# Reading a nanobody interface with a DUF2794 domain-containing protein

The starting design is a nanobody (VHH) that lies across a helix and a neighbouring strand of its target, a DUF2794 domain-containing protein.

Target sequence: MSNVTPFPSQSAQGAKGPVGQTGFDRLELQRIMDLYGRMVAAGHWRDYAIDLGREAAIFSAFRRSAERPEFRIEKRPSLRHRQGMWALIGEAGHVLKRGAELQGILAPVERRLLKIVGD

Starting nanobody: QVQLQESGGGLVQPGGSLRLSCAASGFTVRSSVMSWVRQAPGEGREWVSVILANSDLTYYVDSVKGRFTIARDNVKNTLYLLMDSLKSDDTAVYYCAKQNKRHYESRRNYWGQGTQVTVSS

Computed backbone of the complex, before any changes:
Amino acid sequence: MSNVTPFPSQSAQGAKGPVGQTGFDRLELQRIMDLYGRMVAAGHWRDYAIDLGREAAIFSAFRRSAERPEFRIEKRPSLRHRQGMWALIGEAGHVLKRGAELQGILAPVERRLLKIVGD
Amino acid sequence: QVQLQESGGGLVQPGGSLRLSCAASGFTVRSSVMSWVRQAPGEGREWVSVILANSDLTYYVDSVKGRFTIARDNVKNTLYLLMDSLKSDDTAVYYCAKQNKRHYESRRNYWGQGTQVTVSS
């Protein structure tokens, strides 16, 4: 049997990131990208960047492509048993919230979504 | 320098399939965060799918899960979106996008010209 379309990468045969590379798991990426999509729809963000380093994975969200990120979502596993491996970092580079759970550090962003457009 | 050329769009009946291609030059698709983004008439942009750099990890927006597949061909340096079970709500211009890997502070994502997908009964 064969697939309807014989594409070169129907299965996820590509190599995963190198051993020791920090990354998001599937549910984490899904949560972050779903939030990003809602922020784009609300007119708050226009672009993003994802950086997967040895020590941290960082999702950056931009109001416009050439500006500083408005927020960064950082996963740093080395802090898992200390202050928590997740951080929300503001535009000035300060940690706005840190914690053990991704959902817990996203509250400031989610409050942005609930804000009334009227002012 | 960096160039993205989408193709494979067209008119298709509901339930049909299409394969979108994004031929890339000036960079390596394997080492870049790549996205498919669509824009329907009168709507904002929607990030449909993302594939992470040097990784098999992918994202799909809920409305296309189980129906669309993002894939790379490293030999042809090409990104694909395999679209099955198409619905009228999938009608949009589809864009291939590449993350600028230099730094987000000097970033400009690179976009192709888009390819039209029209699903009509």
């Amino acid at each position: 049997m064969s697939n309807v379309t014989p594409f070169p990468s129907q299965s996820a045969q590509g190599a995963k990131g190198p051993v020791g590379q920090t990354g998001f798991d599937r549910l984490e990426l899904q949560r972050i990208m779903d939030l990003y999509g809602r922020m784009v729809a609300a007119g708050h963000w226009r672009d993003y960047a994802i950086d997967l380093g040895r020590e941290a994975a960082i999702f950056s969200a931009f109001r416009r492509s050439a500006e500083r990120p408005e927020f960064r979502i950082e996963k740093r596993p080395s802090l898992r048993h200390r202050q928590g491996m997740w951080a929300l970092i503001g535009e000035a580079g300060h940690v706005l919230k840190r914690g053990a759970e991704l959902q817990g550090i996203l509250a400031p962003v989610e409050r942005r979504l609930l804000k009334i457009v009227g002012d | 320098q960096v160039q993205l050329q989408e193709s494979g769009g067209g008119l298709v009946q509901p339930g049909g399939s299409l394969r979108l291609s994004c031929a890339a030059s000036g960079f390596t698709v394997r080492s870049s965060v790549m996205s498919w983004v669509r824009q329907a008439p009168g709507e904002g942009r929607e990030w449909v799918s993302v594939i992470l750099a040097n990784s098999d990890l992918t994202y799909y927006v809920d409305s296309v899960k189980g129906r669309f597949t993002i894939a790379r061909d490293n030999v042809k340096n090409t990104l694909y979106l395999l679209m099955d079970s198409l619905k009228s709500d999938d009608t949009a211009v589809y864009y291939c996008a590449k993350q600028n890997k230099r730094h987000y502070e000097s970033r400009r994502n690179y976009w192709g010209q888009g390819t039209q997908v029209t699903v009509s009964s």

Every structure and binding effect described here is computed rather than measured. Residues are numbered sequentially along each chain, without an antibody numbering scheme.

On the helical side, the binder's CDR2 residues L57 and Y59 cover target D25, R26, L29, Q30 and M33, while its framework residue W47 rests against target M33, Y36, V40 and Y48. Along the strand, the binder's CDR3 uses Q99 to hydrogen-bond to the backbone of target I50, and R107 and N109 to engage target D47. Each variant adds mutations to the best binder so far, called the incumbent.

## The CDR3 loop and the target helix

Compared with the starting design, does E105G+R107V improve binding? Yes, predicted binding improves, and this variant becomes the incumbent. Binder position 105 only grazes target A66, before and after. V107 gives up the arginine's salt bridge to target D47 without finding a steady partner, and binder Y104 leaves target F62. These losses do not explain the gain, and this comparison alone cannot credit either mutation.

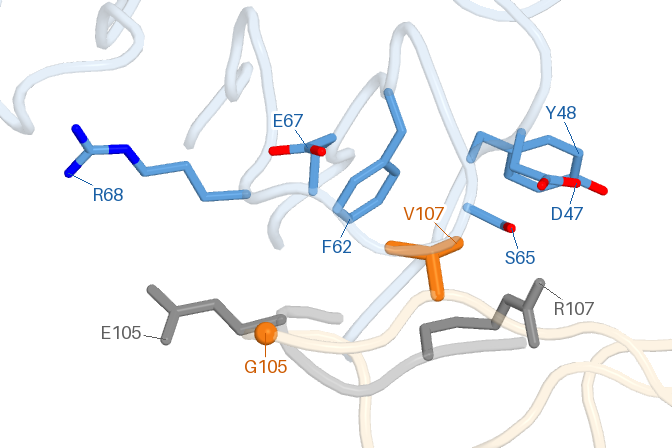
E105G+R107V near target D47, Y48, F62 and S65, with old side chains in gray, new ones in orange and target residues in blue. Each close-up shows one of several predicted models, with close polar atoms joined by dashes; the discussion ignores those that don't recur across predictions.

Consider the reversal V107R. Does it raise, lower or preserve binding? It lowers predicted binding, so V107 stays. Neither side chain holds a steady target contact here, and the restored arginine does not recover its salt bridge. Valine is therefore favored over arginine when the binder carries G105, for reasons the contacts leave open.

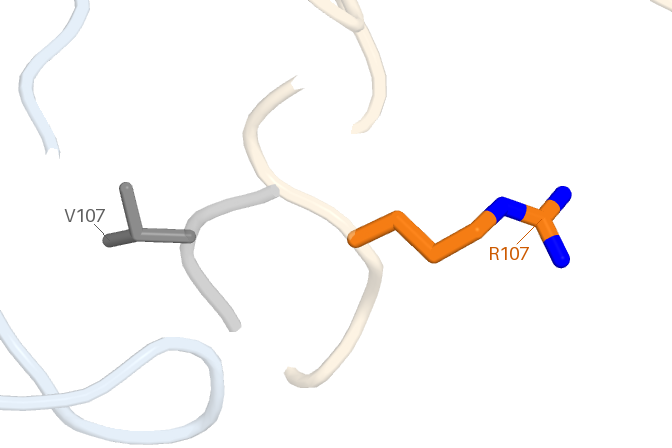
V107R, with the old binder laid onto the new pose and no target residue close enough to be drawn.

Does Y59H push affinity up or down? Down, in the prediction, and the tyrosine is kept. Histidine touches the same target residues, L29, Q30 and M33, and still hydrogen-bonds to target D34, but the pose shifts. Binder W47 trades target V40 for M33 and a hydrogen bond to target Y48. The backbone of binder Y60 loses its bond to target Q30, while that of binder A53 gains one to target Q21. The larger tyrosine ring may seat the nanobody better on the helix.

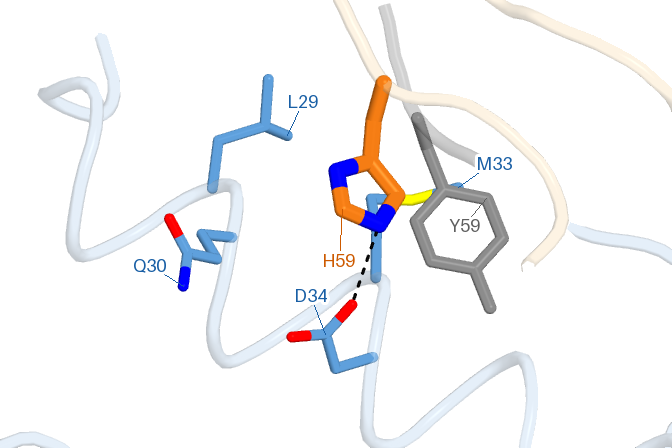
Y59H beside target L29, Q30, M33 and D34.

## CDR3 along the target strand

Will N109R let the binder engage the target more strongly? Yes, it is predicted to bind more strongly, and R109 joins the incumbent. The asparagine by now only brushes target D47 and Y48. Arginine forms a salt bridge with that aspartate, lies against the tyrosine and hydrogen-bonds to its backbone. Its length probably helps it reach partners that asparagine cannot hold.

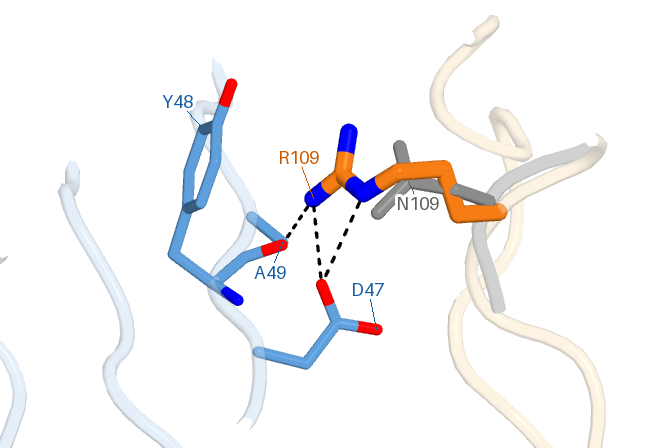
N109R beside target D47, Y48 and A49.

If you tried Q99W, what outcome would you anticipate? The prediction is a large decline, and Q99 stays. The glutamine fits against target A49 and I50 and hydrogen-bonds to the I50 backbone. With tryptophan, no reliable pose emerges, so its contacts are unknown. A bulky, rigid ring plausibly cannot take the place of a slim amide beside the strand.

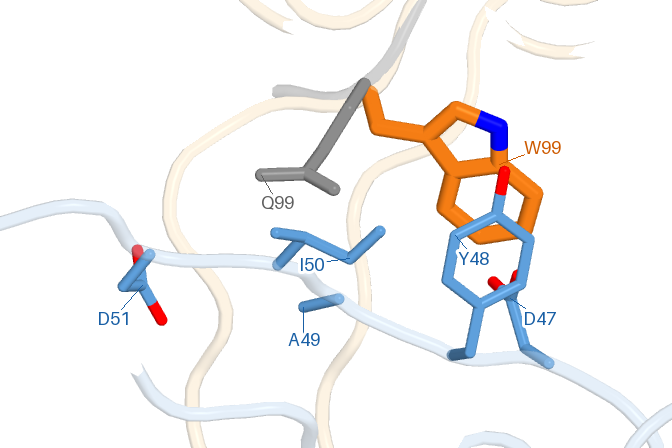
Q99W laid onto the earlier design's pose, with target D47 through D51.

If Q99L+S106L were made, would binding suffer? Yes, predicted binding suffers badly, and the variant is dropped. Again the complex cannot be placed with confidence. Binder S106 has no stable contact to lose, whereas leucine at 99, though near glutamine in size, cannot make its side-chain hydrogen bond. That makes Q99L the likelier cause, without excluding S106L.

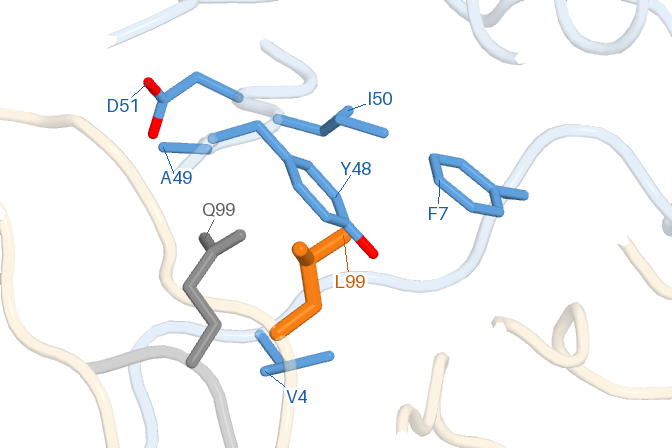
Q99L with target Y48, A49, I50 and D51.

## The helix and strand contacts

Against the incumbent, does Y59H+R109F improve binding? No, computed binding falls sharply, and neither mutation is kept. Binder H59 retains the tyrosine's helix partners, while F109 still touches target Y48 but loses the salt bridge and backbone hydrogen bond. The pose shifts, and binder Y60 loses its bond to target Q30. New contacts from binder S35 to target Y48 and from binder Y104 to target F62 and E67 apparently do not compensate.

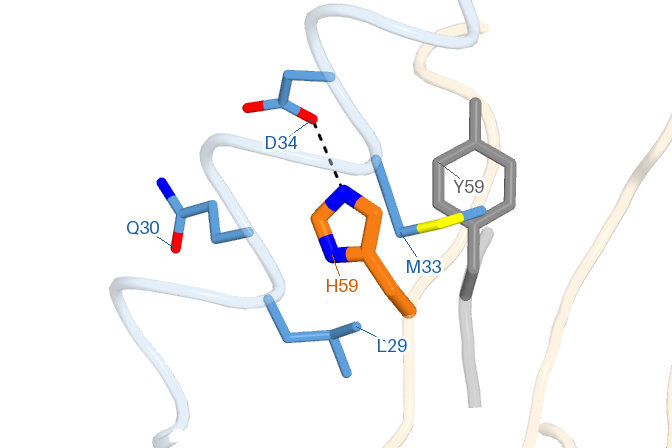
Y59H with target L29, Q30, M33 and D34.

Take H103I. Does it raise, lower or preserve binding? It roughly preserves predicted binding, and the incumbent stands. The binder's histidine rests on target A49 and D51 and hydrogen-bonds to the latter, whereas isoleucine makes no lasting contact. Those interactions seem to add little overall, as can happen when water serves a polar group equally well.

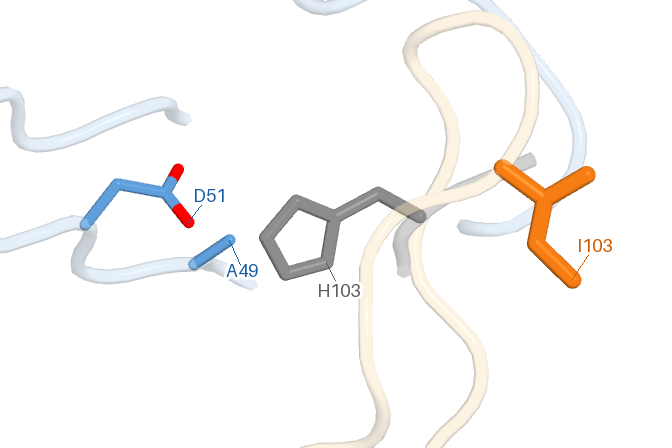
H103I near target A49 and D51.

Which way does V107K+R109F move affinity? Down, by prediction, so the variant is set aside. Binder K107 only skims target S65, where valine has no steady partner, and F109 keeps the packing against target Y48 without arginine's polar bonds. Binder V33, S35 and R108 gain contacts with target I50, Y48 and D47, respectively, yet the pair still loses ground. Either mutation could contribute.

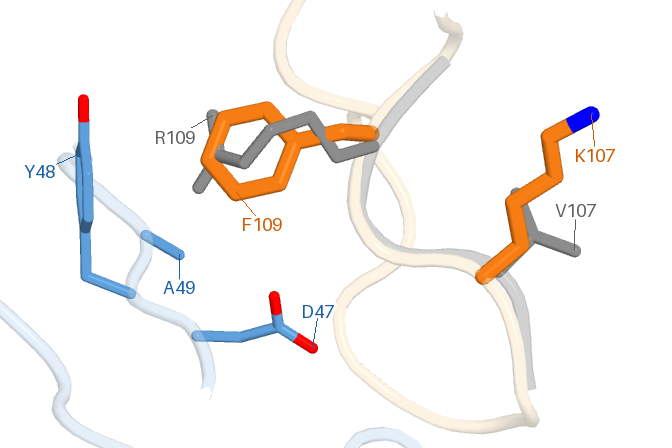
V107K+R109F with target D47, Y48 and A49.

## Around target D47 and L52

Will A53P+R109F give a stronger hold on the target? No, the modelled hold is weaker, and the incumbent remains. In CDR2, alanine's light touch on target Q21 and L52 gives way to a proline with no settled contact. Binder F109 again meets target Y48 but cannot pair with target D47, which may account for the decline.

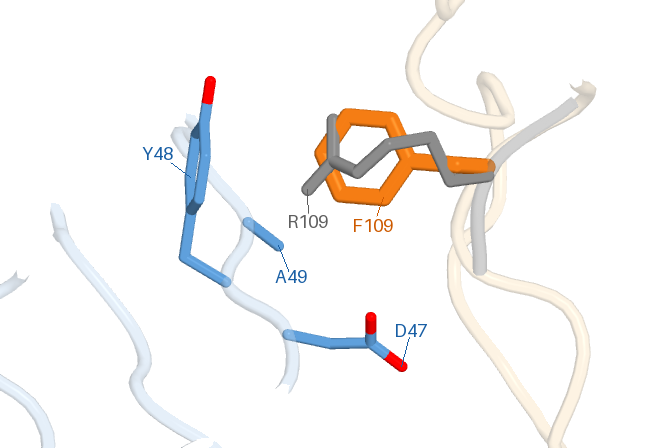
R109F beside target D47, Y48 and A49.

What would you expect from A53P+R109D? Essentially no change is predicted, so the variant is not adopted. Binder D109 replaces arginine's contacts with a negative charge close to target D47, and binder H103 loses target A49 and D51. This time, however, binder P53 settles against target L52. That packing might offset an unfavorable charge, though the contacts do not fully explain the tie. In this combination, the salt bridge appears dispensable.

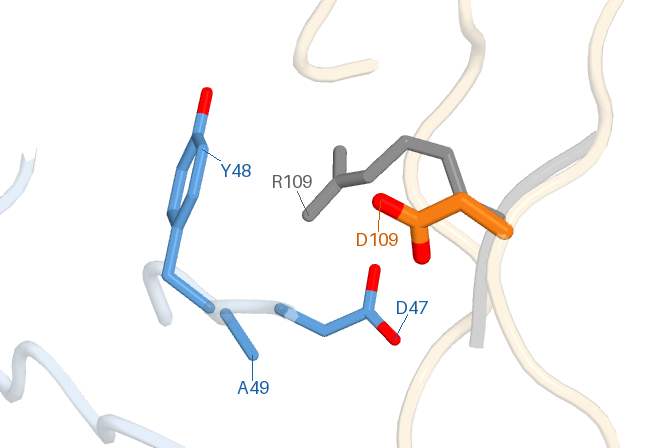
R109D beside target D47, Y48 and A49.

If R109F were made alone, would binding suffer? Yes, predicted binding suffers, and R109 is retained. Phenylalanine lies against target D47 and Y48, and binder R108 also comes to rest on that aspartate, but the salt bridge and the bond to the target Y48 backbone are gone. With the mutation isolated, aromatic packing looks like a poor exchange for arginine's polar interactions.

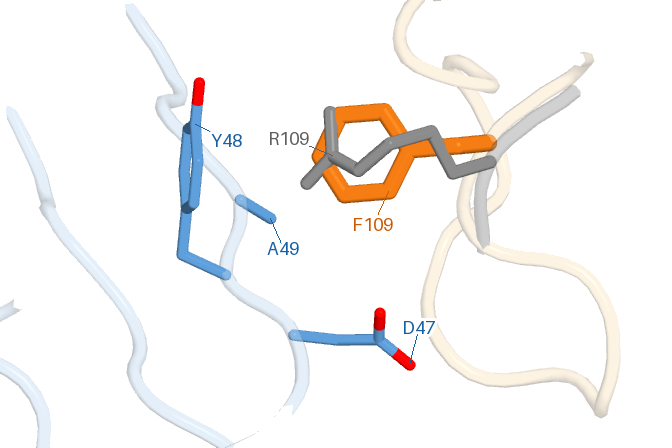
R109F with target D47, Y48 and A49.

## The CDR2 and CDR3 loops

Does Y104W+R109A bind better than the incumbent? No, computed binding declines, and the pair is discarded. Binder W104 reaches target P69, where the incumbent's tyrosine has no steady contact, but A109 loses all of arginine's interactions. The short alanine probably costs more than the tryptophan offers, although the two effects are not separated.

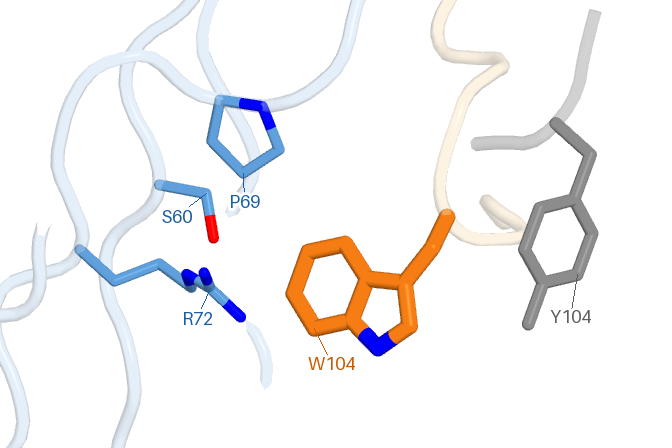
Y104W near target S60, P69 and R72, with the old binder laid onto the new pose.

Now consider T58V+R108M. Is binding raised, lowered or preserved? It is about preserved in the prediction, leaving the incumbent in place. Binder position 58 grazes target R26 and L29 with either side chain. M108 loses arginine's packing on target F62 and its bond to the target A66 backbone, and binder H103 lets go of target A49 and D51. Meanwhile, binder S106 meets target A66, and binder V107 touches target A49 and bonds backbone to backbone with target S65. The loop seems to swap one set of contacts for a comparable one.

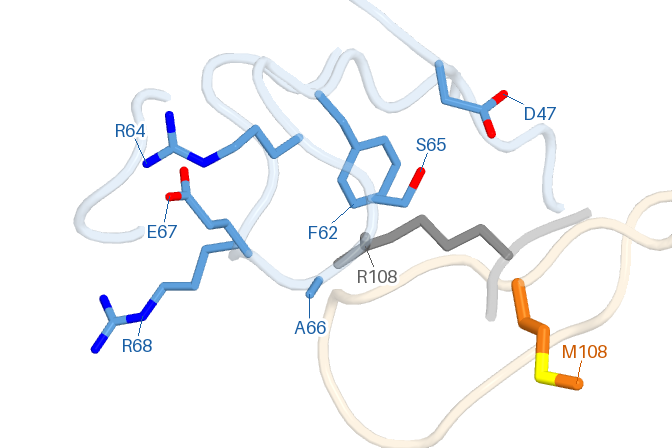
R108M among target D47, F62, S65 and A66.

Does A53P+S106A push affinity up or down? Up, according to the prediction, and both mutations enter the incumbent. Binder P53 nestles against target L52, which alanine only brushes, while position 106 has no steady contact before or after. Proline may add hydrophobic contact and stiffen CDR2, but neither mutation is tested alone, so the gain belongs to the pair.

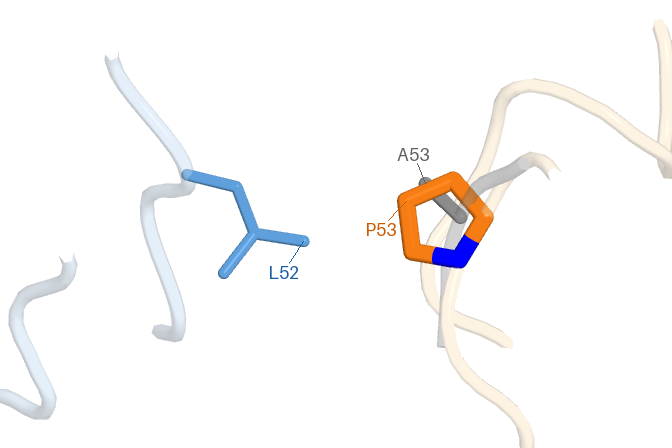
A53P beside target L52, with the old binder laid onto the new pose.

Will L57Y+Q99V let the binder engage more strongly? No, it is predicted to bind far less strongly, and the incumbent is kept. Binder L57 fits against target D25, R26 and L29, and Q99 bonds to the strand, but the variant yields no trustworthy pose to compare. Valine cannot supply glutamine's hydrogen bond, and tyrosine may crowd the start of the helix. Either or both could be responsible.

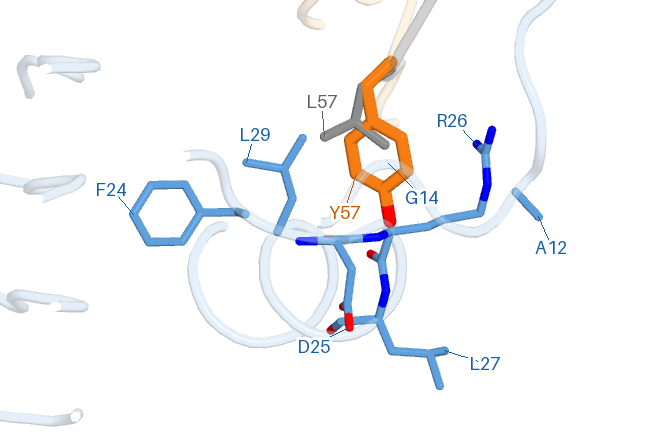
L57Y laid onto the earlier design's pose, near target F24, D25, R26 and L29.

## The whole interface

The best design carries A53P+E105G+S106A+R107V+N109R. It is predicted to bind far better than the starting design, and its interface is modelled with confidence.

Final nanobody: QVQLQESGGGLVQPGGSLRLSCAASGFTVRSSVMSWVRQAPGEGREWVSVILPNSDLTYYVDSVKGRFTIARDNVKNTLYLLMDSLKSDDTAVYYCAKQNKRHYGAVRRYWGQGTQVTVSS

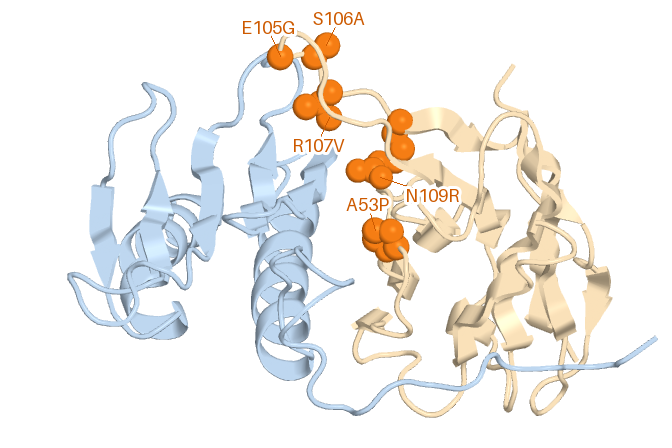
The whole final complex, with the target in pale blue, the binder in pale orange and side chains that differ from the start as orange spheres.

The predictions favor a binder that covers the target helix with hydrophobic and aromatic side chains and meets the strand with polar ones. Binder L52, L57 and Y59 gather around target L29, and binder W47 lies on target Y36 and Y48. At binder position 59, tyrosine is preferred to histidine, even though both hydrogen-bond to target D34.

Along the strand, the predictions favor binder Q99, whose amide bonds to the target I50 backbone, and R109, which reaches target D47 and the Y48 backbone. They also favor binder P53 against target L52 when paired with A106. Alongside binder G105, they prefer valine to arginine at 107, where it ends up touching target F62.

The main change to avoid is a hydrophobic replacement of binder Q99, since every variant carrying one fares far worse and lacks a reliable pose. Phenylalanine at 109 is also disfavored, alone and in every pairing tried. On this strand, the predictions favor keeping hydrogen bonds to the target backbone over exchanging them for nonpolar bulk.